# Side-chain swaps in a minibinder against phage regulatory protein Rha

The surface of phage regulatory protein Rha that this binder covers runs along helices in the middle of the sequence and takes in a loop near the N-terminus. The binder has 91 residues, forming two helices joined by a loop.

Target sequence: MSALTVTPVTMSSREIARLTGKQHKNVVRDIREMLQALEEDGSDLSHVAERKDARGYTSEFRLDRELTETLLTGYSVPLRRKVVRRLHELEDATRPKQLQDTVATPVAALVDLAKLTLEHLPNLGENSKQALLSVLTEQALGHKVIPLPKVDEHLMPAGEVGKLLGISGAMVGRLANANGLKISAYGEYRLDKSKHSSKQVESFVYNAAGLGRLRELLAAKQAA

Starting binder: SEEDEKEIERLQNAIEDFKERKEDLIEEFDELYVEPLQKFVEEVGPDNKDAIEEYREILMDLYESAKDALRRIYMIVYDSAMEQIEELRNS

Predicted complex (target, then binder):
């Protein structure tokens, strides 16, 4: 699913009448004449929407961009410009680039939080600064522009996660097992060498998302 | 040292403050789609029902993405603060 795709905008015959000052019945007639000519030409018109009132008369047509512009070729230049301008405004409102203004408040809050981070943690490492910028620009632009740091899969064995959380590595493993966290979203399995033998064992190493989930679970457990 | 213990406490308080801000912002973000949706309806007209519904879904996806970004920023704060705490405890 494209997160930035919207259903194409259509232009109503009633709005065309409003913008041009033409009577609606005359706009409907113009549309019917256009559609009849296009049917004789073999054009596909299955996408034209027609609504009828209780008496069976057309209450509204809805036309896509191409048909709206086709209708307008017979209208005066000022009237054509009014309708085309309105259609562009509607299309611009649905375009993904216009969505940046509608999410400005969340981005501003994220920027403010990032500023507070730099104030409270002035010794933030370069990889962490790059990660901050990557998150902010991804939200502001809707895609990644600044890559994550080259060690962006910082994978932590359970012992390292335990040091960060103030618990043992064994407890990290138990908490992860109890909550089903040993999945690709939170890390991966790696072959590891036992400290007390030459035998290789498979163990789960955690990414930043896994650390965060474990931290939340630990905090919830301590609060209960 | 006393200076190290005060810095550790400051970092722990920062973690808690950022956690609370994260939770507060998540609640705020859950309501922020309403105004942009109303503005979109005014732009396209209420008769464009399919476009309005699709835009609502896009807005909700964007705000969910913003909440995920907020969680990632908190993780950066937590990881950096805990790394500094560990360094102070080992010095």
């Amino acid at each position: 699913m494209s997160a930035l795709t919207v259903t194409p905008v259509t232009m109503s015959s009633r709005e065309i009448a409003r913008l041009t000052g033409k009577q609606h019945k005359n706009v409907v007639r113009d549309i019917r004449e256009m559609l009849q000519a296009l049917e004789e030409d073999g054009s596909d018109l299955s996408h034209v929407a027609e609504r009828k009132d209780a008496r069976g008369y057309t209450s509204e047509f809805r036309l896509d961009r191409e048909l709206t512009e086709t209708l307008l070729t017979g209208y005066s230049v000022p009237l054509r410009r009014k309708v085309v301008r309105r259609l562009h405004e509607l299309e611009d409102a649905t375009r993904p680039k216009q969505l940046q203004d509608t999410v400005a408040t969340p981005v501003a809050a994220l920027v403010d939080l990032a500023k507070l981070t730099l104030e409270h943690l002035p010794n933030l490492g370069e990889n962490s600064k790059q990660a901050l910028l990557s998150v902010l620009t991804e939200q502001a632009l809707g895609h990644k522009v600044i890559p994550l740091p080259k060690v962006d899969e910082h994978l932590m064995p359970a012992g390292e996660v335990g040091k960060l959380l103030g618990i043992s590595g064994a407890m990290v493993g138990r908490l992860a097992n109890a909550n089903g966290l040993k999945i690709s979203a939170y890390g991966e399995y790696r072959l590891d060498k036992s400290k007390h033998s030459s035998k290789q064992v498979e163990s789960f190493v955690y990414n930043a998302a896994g650390l965060g989930r474990l931290r939340e679970l630990l905090a919830a457990k301590q609060a209960a | 040292s006393e200076e190290d213990e005060k810095e550790i406490e400051r970092l722990q308080n920062a973690i808690e403050d950022f956690k609370e801000r994260k939770e507060d912002l998540i609640e705020e973000f859950d309501e922020l789609y309403v105004e942009p949706l109303q503005k979109f309806v005014e732009e396209v007209g209420p008769d464009n029902k399919d476009a309005i519904e699709e835009y609502r879904e896009i807005l909700m996806d964007l705000y969910e993405s913003a909440k995920d970004a907020l969680r990632r920023i908190y993780m950066i704060v937590y990881d950096s603060a805990m790394e500094q705490i560990e360094e102070l405890r080992n010095s």

All structures and binding effects here come from computation, not experiment. Each candidate makes swaps in the reference, meaning the best binder so far.

## L70A

Binder L70 lies in helix 2, and its contacts are unknown because the starting design cannot be placed reliably on Rha. What does trimming it to alanine do?

Result: Predicted binding is greatly improved, and this candidate becomes the reference. A70 just grazes target L110 and L113. Leucine was probably too bulky to let the helix settle against them.

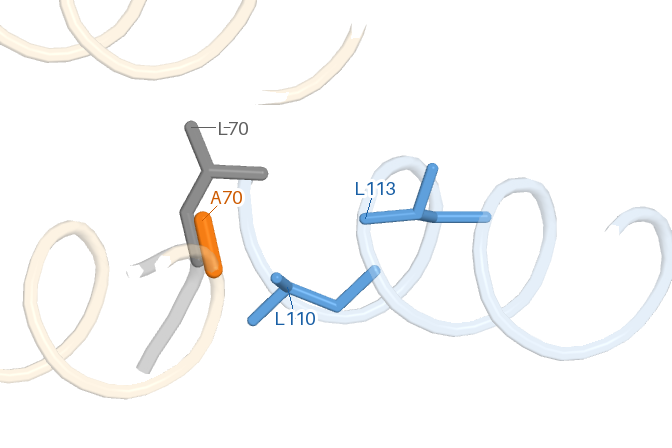
L70A beside target L110 and L113, with the old side chain gray, the new one orange and target residues blue. These views use one predicted model apiece and draw its polar contacts as dashes; the discussion ignores those that don't recur across predictions.

## A14V

Binder A14, in helix 1, has no lasting contact with Rha. Does valine make a difference?

Result: Predicted binding is improved, so the swap is kept. V14 rests against target H120 and L121, plausibly extending the nonpolar interface. The binder also shifts, bringing its F40, N48 and E54 to target T94, T10 and V6, respectively.

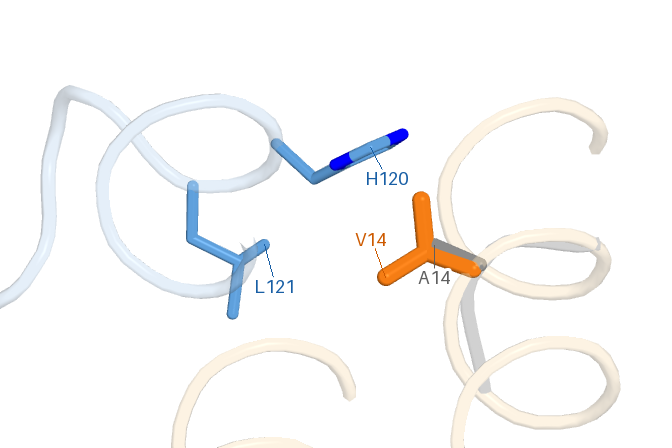
A14V with target H120 and L121, the old binder overlaid on the new pose.

## A69M

In helix 2, binder A69 sits against target L110 and Q139. How does the longer methionine fare?

Result: The swap sharply reduces predicted binding and is dropped. M69 additionally reaches target V135 and E138, but the binder moves and its F40, N48 and E54 lose their recent contacts. The site seems too tight for a long side chain.

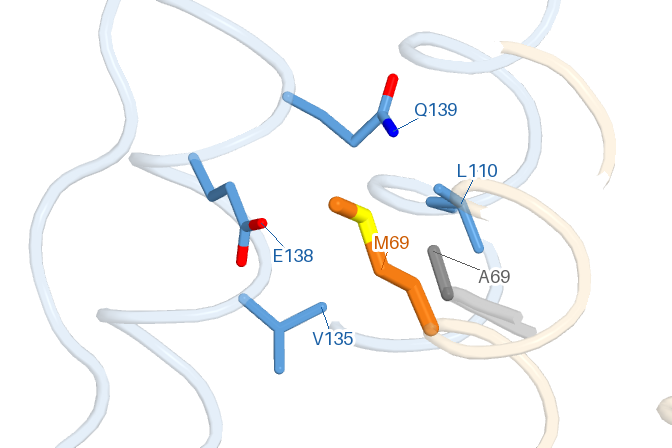
A69M with target L110, V135, E138 and Q139.

## I76K

Binder I76, in helix 2, touches target A131 and L132. What happens with lysine there?

Result: Predicted binding is reduced, and the reference stands. K76 meets target S128 and L132 in a shifted pose, where binder L62 gains a backbone hydrogen bond but binder N48 and E54 lose contacts. A charged group probably suits this nonpolar patch less well than isoleucine.

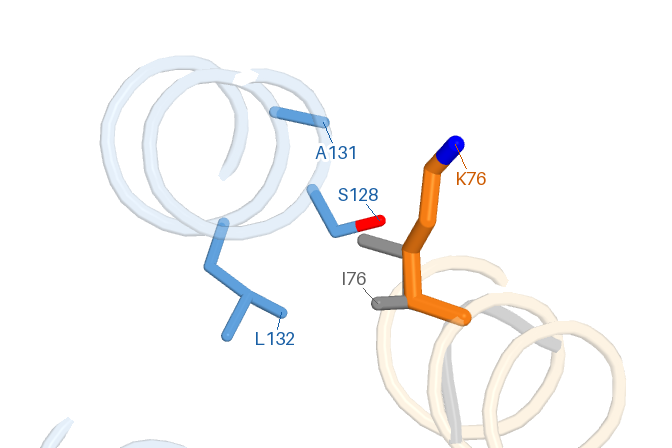
I76K with target S128, A131 and L132, the old binder overlaid on the new pose.

## K19I + I58F

Binder K19, in helix 1, has no regular partner on Rha, while I58, in helix 2, touches target V6. What do isoleucine and phenylalanine do together?

Result: The pair improves predicted binding and is carried forward. I19 stays off the interface, while F58 nestles against target L4, L99 and T102. As the pose adjusts, binder Y55 hydrogen-bonds to target T102, binder L62 engages target P106 and Q139, and binder L25 leaves target L113. The aromatic ring may fill its space better, though neither swap is tested alone.

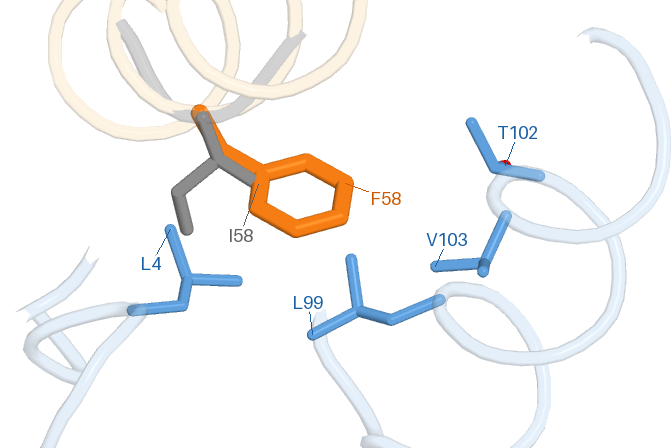
I58F with target L4, L99, T102 and V103, the old binder overlaid on the new pose.

## N48Y

From the binder's loop, N48 hydrogen-bonds to target R62 and the backbone of target T10. What follows from a swap to tyrosine?

Result: Predicted binding is greatly reduced, so N48 stays. Y48 trades both bonds for contact with target V9. The binder shifts, gaining some contacts but losing those of its Y55 and L62 with target T102. The large ring probably cannot reproduce the compact amide's bonding geometry.

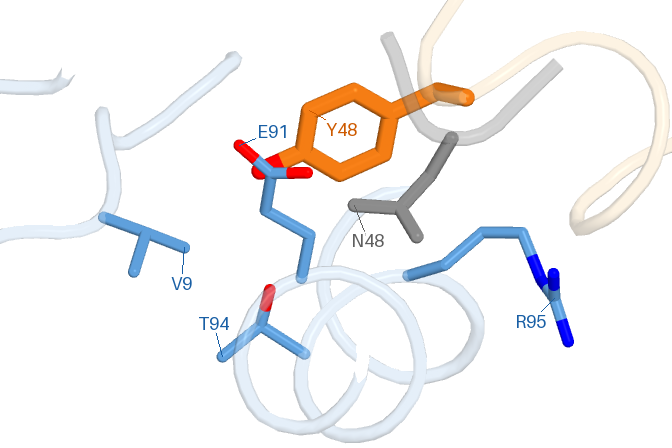
N48Y with target V9, E91, T94 and R95, the old binder overlaid on the new pose.

## E54N

Binder E54, early in helix 2, hydrogen-bonds to target T5, V6 and T7, mostly through their backbone. How does a shorter, neutral asparagine compare?

Result: Predicted binding is essentially unchanged, and the reference stays. N54 only brushes target T7. The lost bonds may be worth little because water can replace them.

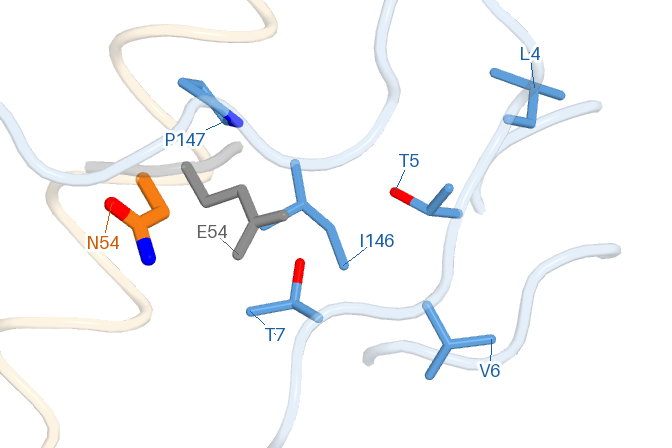
E54N with target L4, T5, V6 and T7.

## D50E + E54A

Binder D50, also in helix 2, leans on target T7, beside the bonds from binder E54 to the same loop. What if D50 lengthens to glutamate while E54 shrinks to alanine?

Result: The candidate ties with the reference in predicted binding and is set aside. The pose moves, and neither new residue holds a contact with Rha, again suggesting that these loop contacts are dispensable.

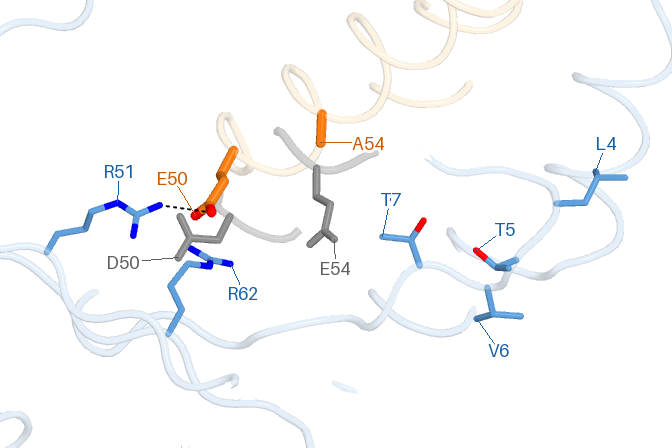
D50E + E54A with target L4 to T7, R51 and R62.

## Q12K + R21A

In binder helix 1, Q12 makes no consistent contact and R21 lies along target L113 and L116. What comes of lysine and alanine in their places?

Result: Predicted binding holds level, and neither swap is kept. K12 remains free, and A21 only skims target L113. Binder K22 gains a salt bridge to target D192, while binder E23 touches target K193 and nears the like charge of D192. Gains and losses may cancel.

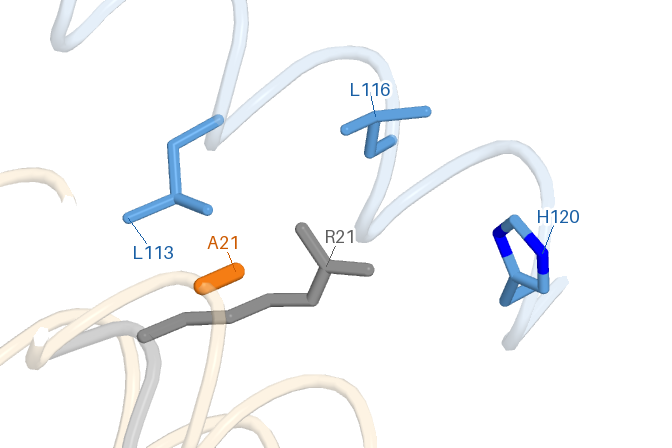
R21A with target L113, L116 and H120.

## R72Q

Binder R72, in helix 2, touches target V135 and forms a salt bridge with target E138. What does neutral glutamine change?

Result: With predicted binding about unchanged, the reference remains. Q72 loses the salt bridge but still meets target V135. The charge pair perhaps does little more than repay the cost of shedding water.

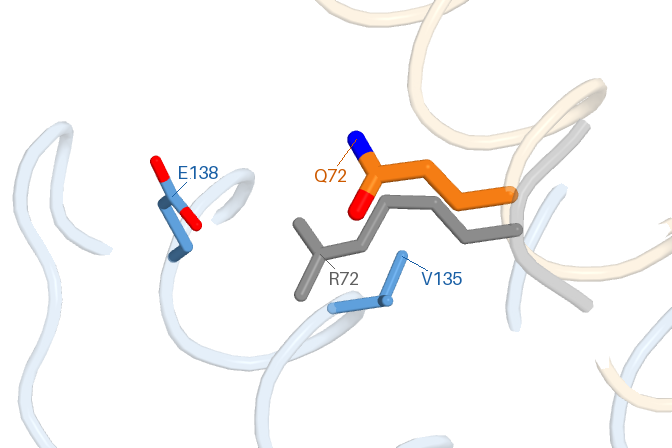
R72Q with target V135 and E138.

## E43W

Late in helix 1, binder E43 has a backbone hydrogen bond with target R86. How does a bulky tryptophan do here?

Result: Predicted binding is much the same, so the swap is not adopted. In a shifted pose, W43 lies against target V6, T7, T94 and L99 without the old bond. The contacts do not explain why the added packing brings no gain.

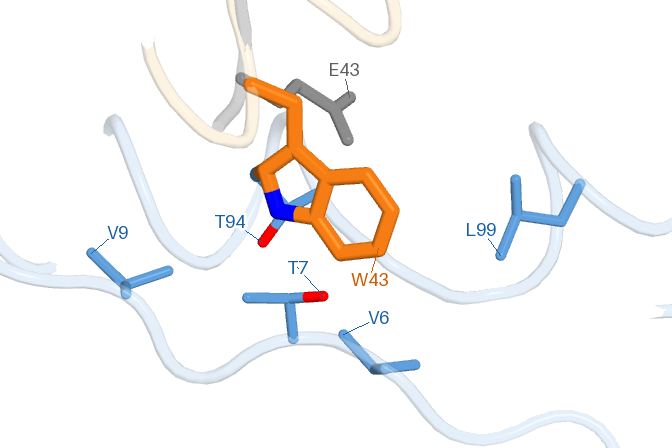
E43W with target V6, T7, T94 and L99, the old binder overlaid on the new pose.

## I73R

Binder I73, in helix 2, sits among target L110, L113, L132 and V135. What is the effect of arginine?

Result: Predicted binding is severely reduced, and I73 is retained. The candidate has no dependable placement, so its contacts cannot be read. Forcing a long, charged side chain into a hydrophobic cluster is the likely cause.

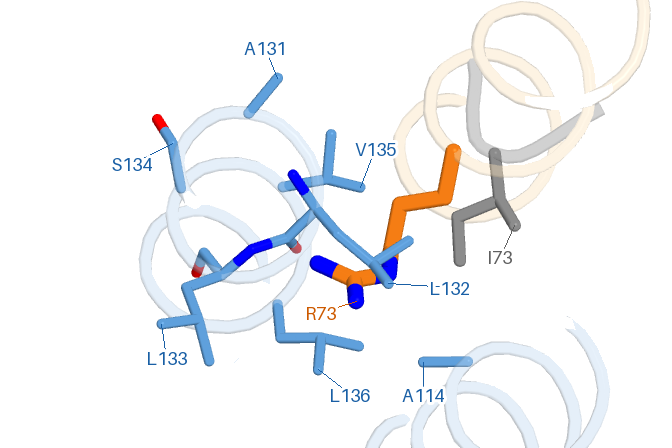
I73R overlaid on the reference pose, near target A131, L132, V135 and L136.

## R89S

Binder R89, near the end of helix 2, has no persistent contact with Rha. Does serine alter anything?

Result: The swap leaves predicted binding about unchanged and is not kept. S89 also lacks a partner, so the position probably lies outside the interface.

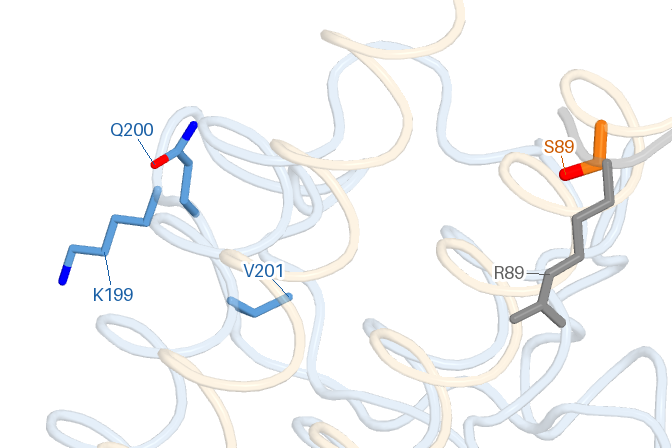
R89S with target K199, Q200 and V201.

## A69D

In the current reference, binder A69 touches target L110 from helix 2. How does aspartate fare?

Result: Predicted binding is strongly reduced, and alanine stays. D69 meets target L110 and V135 but lies near the negative charge of target E138. The pose shifts, and binder A66 loses its backbone hydrogen bond to target Q139. Repulsion may contribute, but the similar loss with neutral methionine suggests that size matters too.

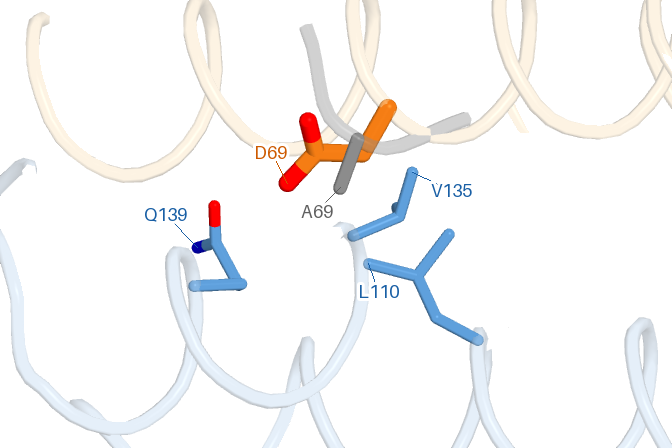
A69D with target L110, V135 and Q139.

## E43Q

Binder E43 links helix 1 to target R86 by a backbone hydrogen bond. What if glutamine removes its charge?

Result: No real change in predicted binding follows, and the reference holds. Q43 keeps the bond and touches target A93, while binder E54 adds packing against target T7. Given the tryptophan result, this position appears tolerant.

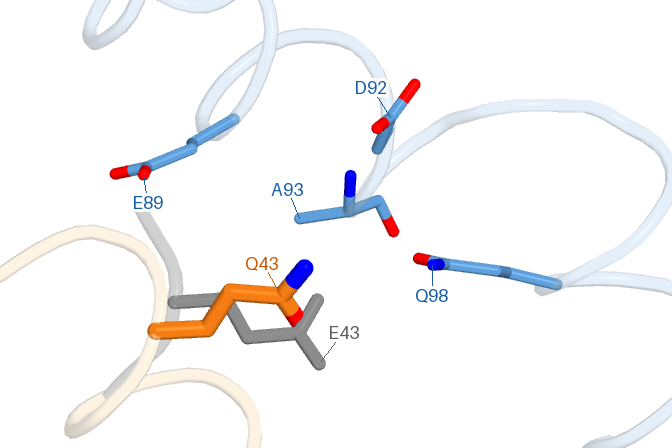
E43Q with target E89, D92, A93 and Q98.

## Q12D + R89L

Neither binder Q12, in helix 1, nor R89, in helix 2, stays in touch with Rha. What do aspartate and leucine bring?

Result: Predicted binding is effectively unchanged, and the pair is left out. The pose moves, but neither residue engages the target, which probably explains the tie.

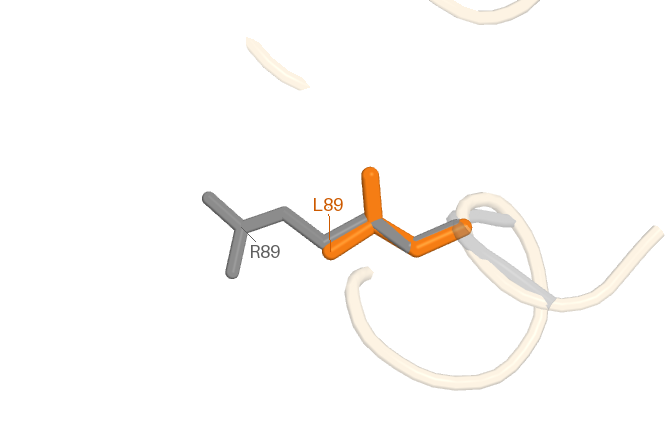
R89L, the old binder overlaid on the new pose, with no target residue near enough to draw.

## What Rha wants from a binder

The best design carries L70A + A14V + K19I + I58F. Its predicted binding is greatly improved over the start, and its interface is modelled with confidence.

Final binder: SEEDEKEIERLQNVIEDFIERKEDLIEEFDELYVEPLQKFVEEVGPDNKDAIEEYREFLMDLYESAKDAARRIYMIVYDSAMEQIEELRNS

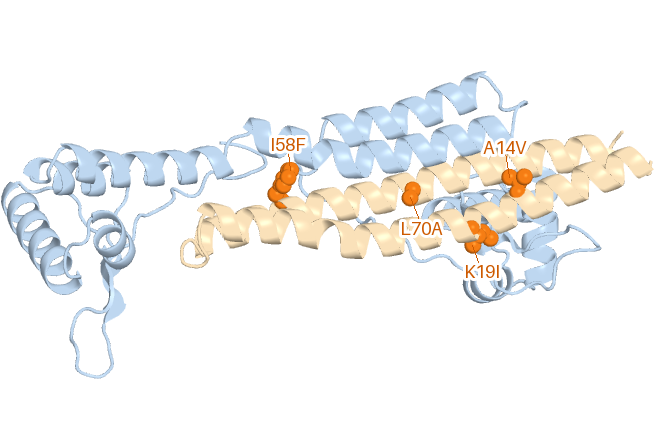
The final complex, with Rha pale blue, the binder pale orange and side chains that differ from the start as orange spheres.

The predictions favor a closely fitted nonpolar face against target L110, L113, L132 and V135, with small alanines at binder positions 69 and 70 and hydrophobic isoleucines at 73 and 76. On one flank they favor valine at binder position 14, reaching target H120 and L121. On the other they favor a hydrogen-bonding asparagine at binder position 48 and phenylalanine at 58, the latter tested only alongside K19I.

They disfavor extra bulk at binder positions 69 and 70, charge at 69, 73 and 76, and tyrosine at 48. Binder positions 12, 21, 43, 50, 54, 72 and 89 tolerate the swaps tried, even where a modelled hydrogen bond or salt bridge disappears.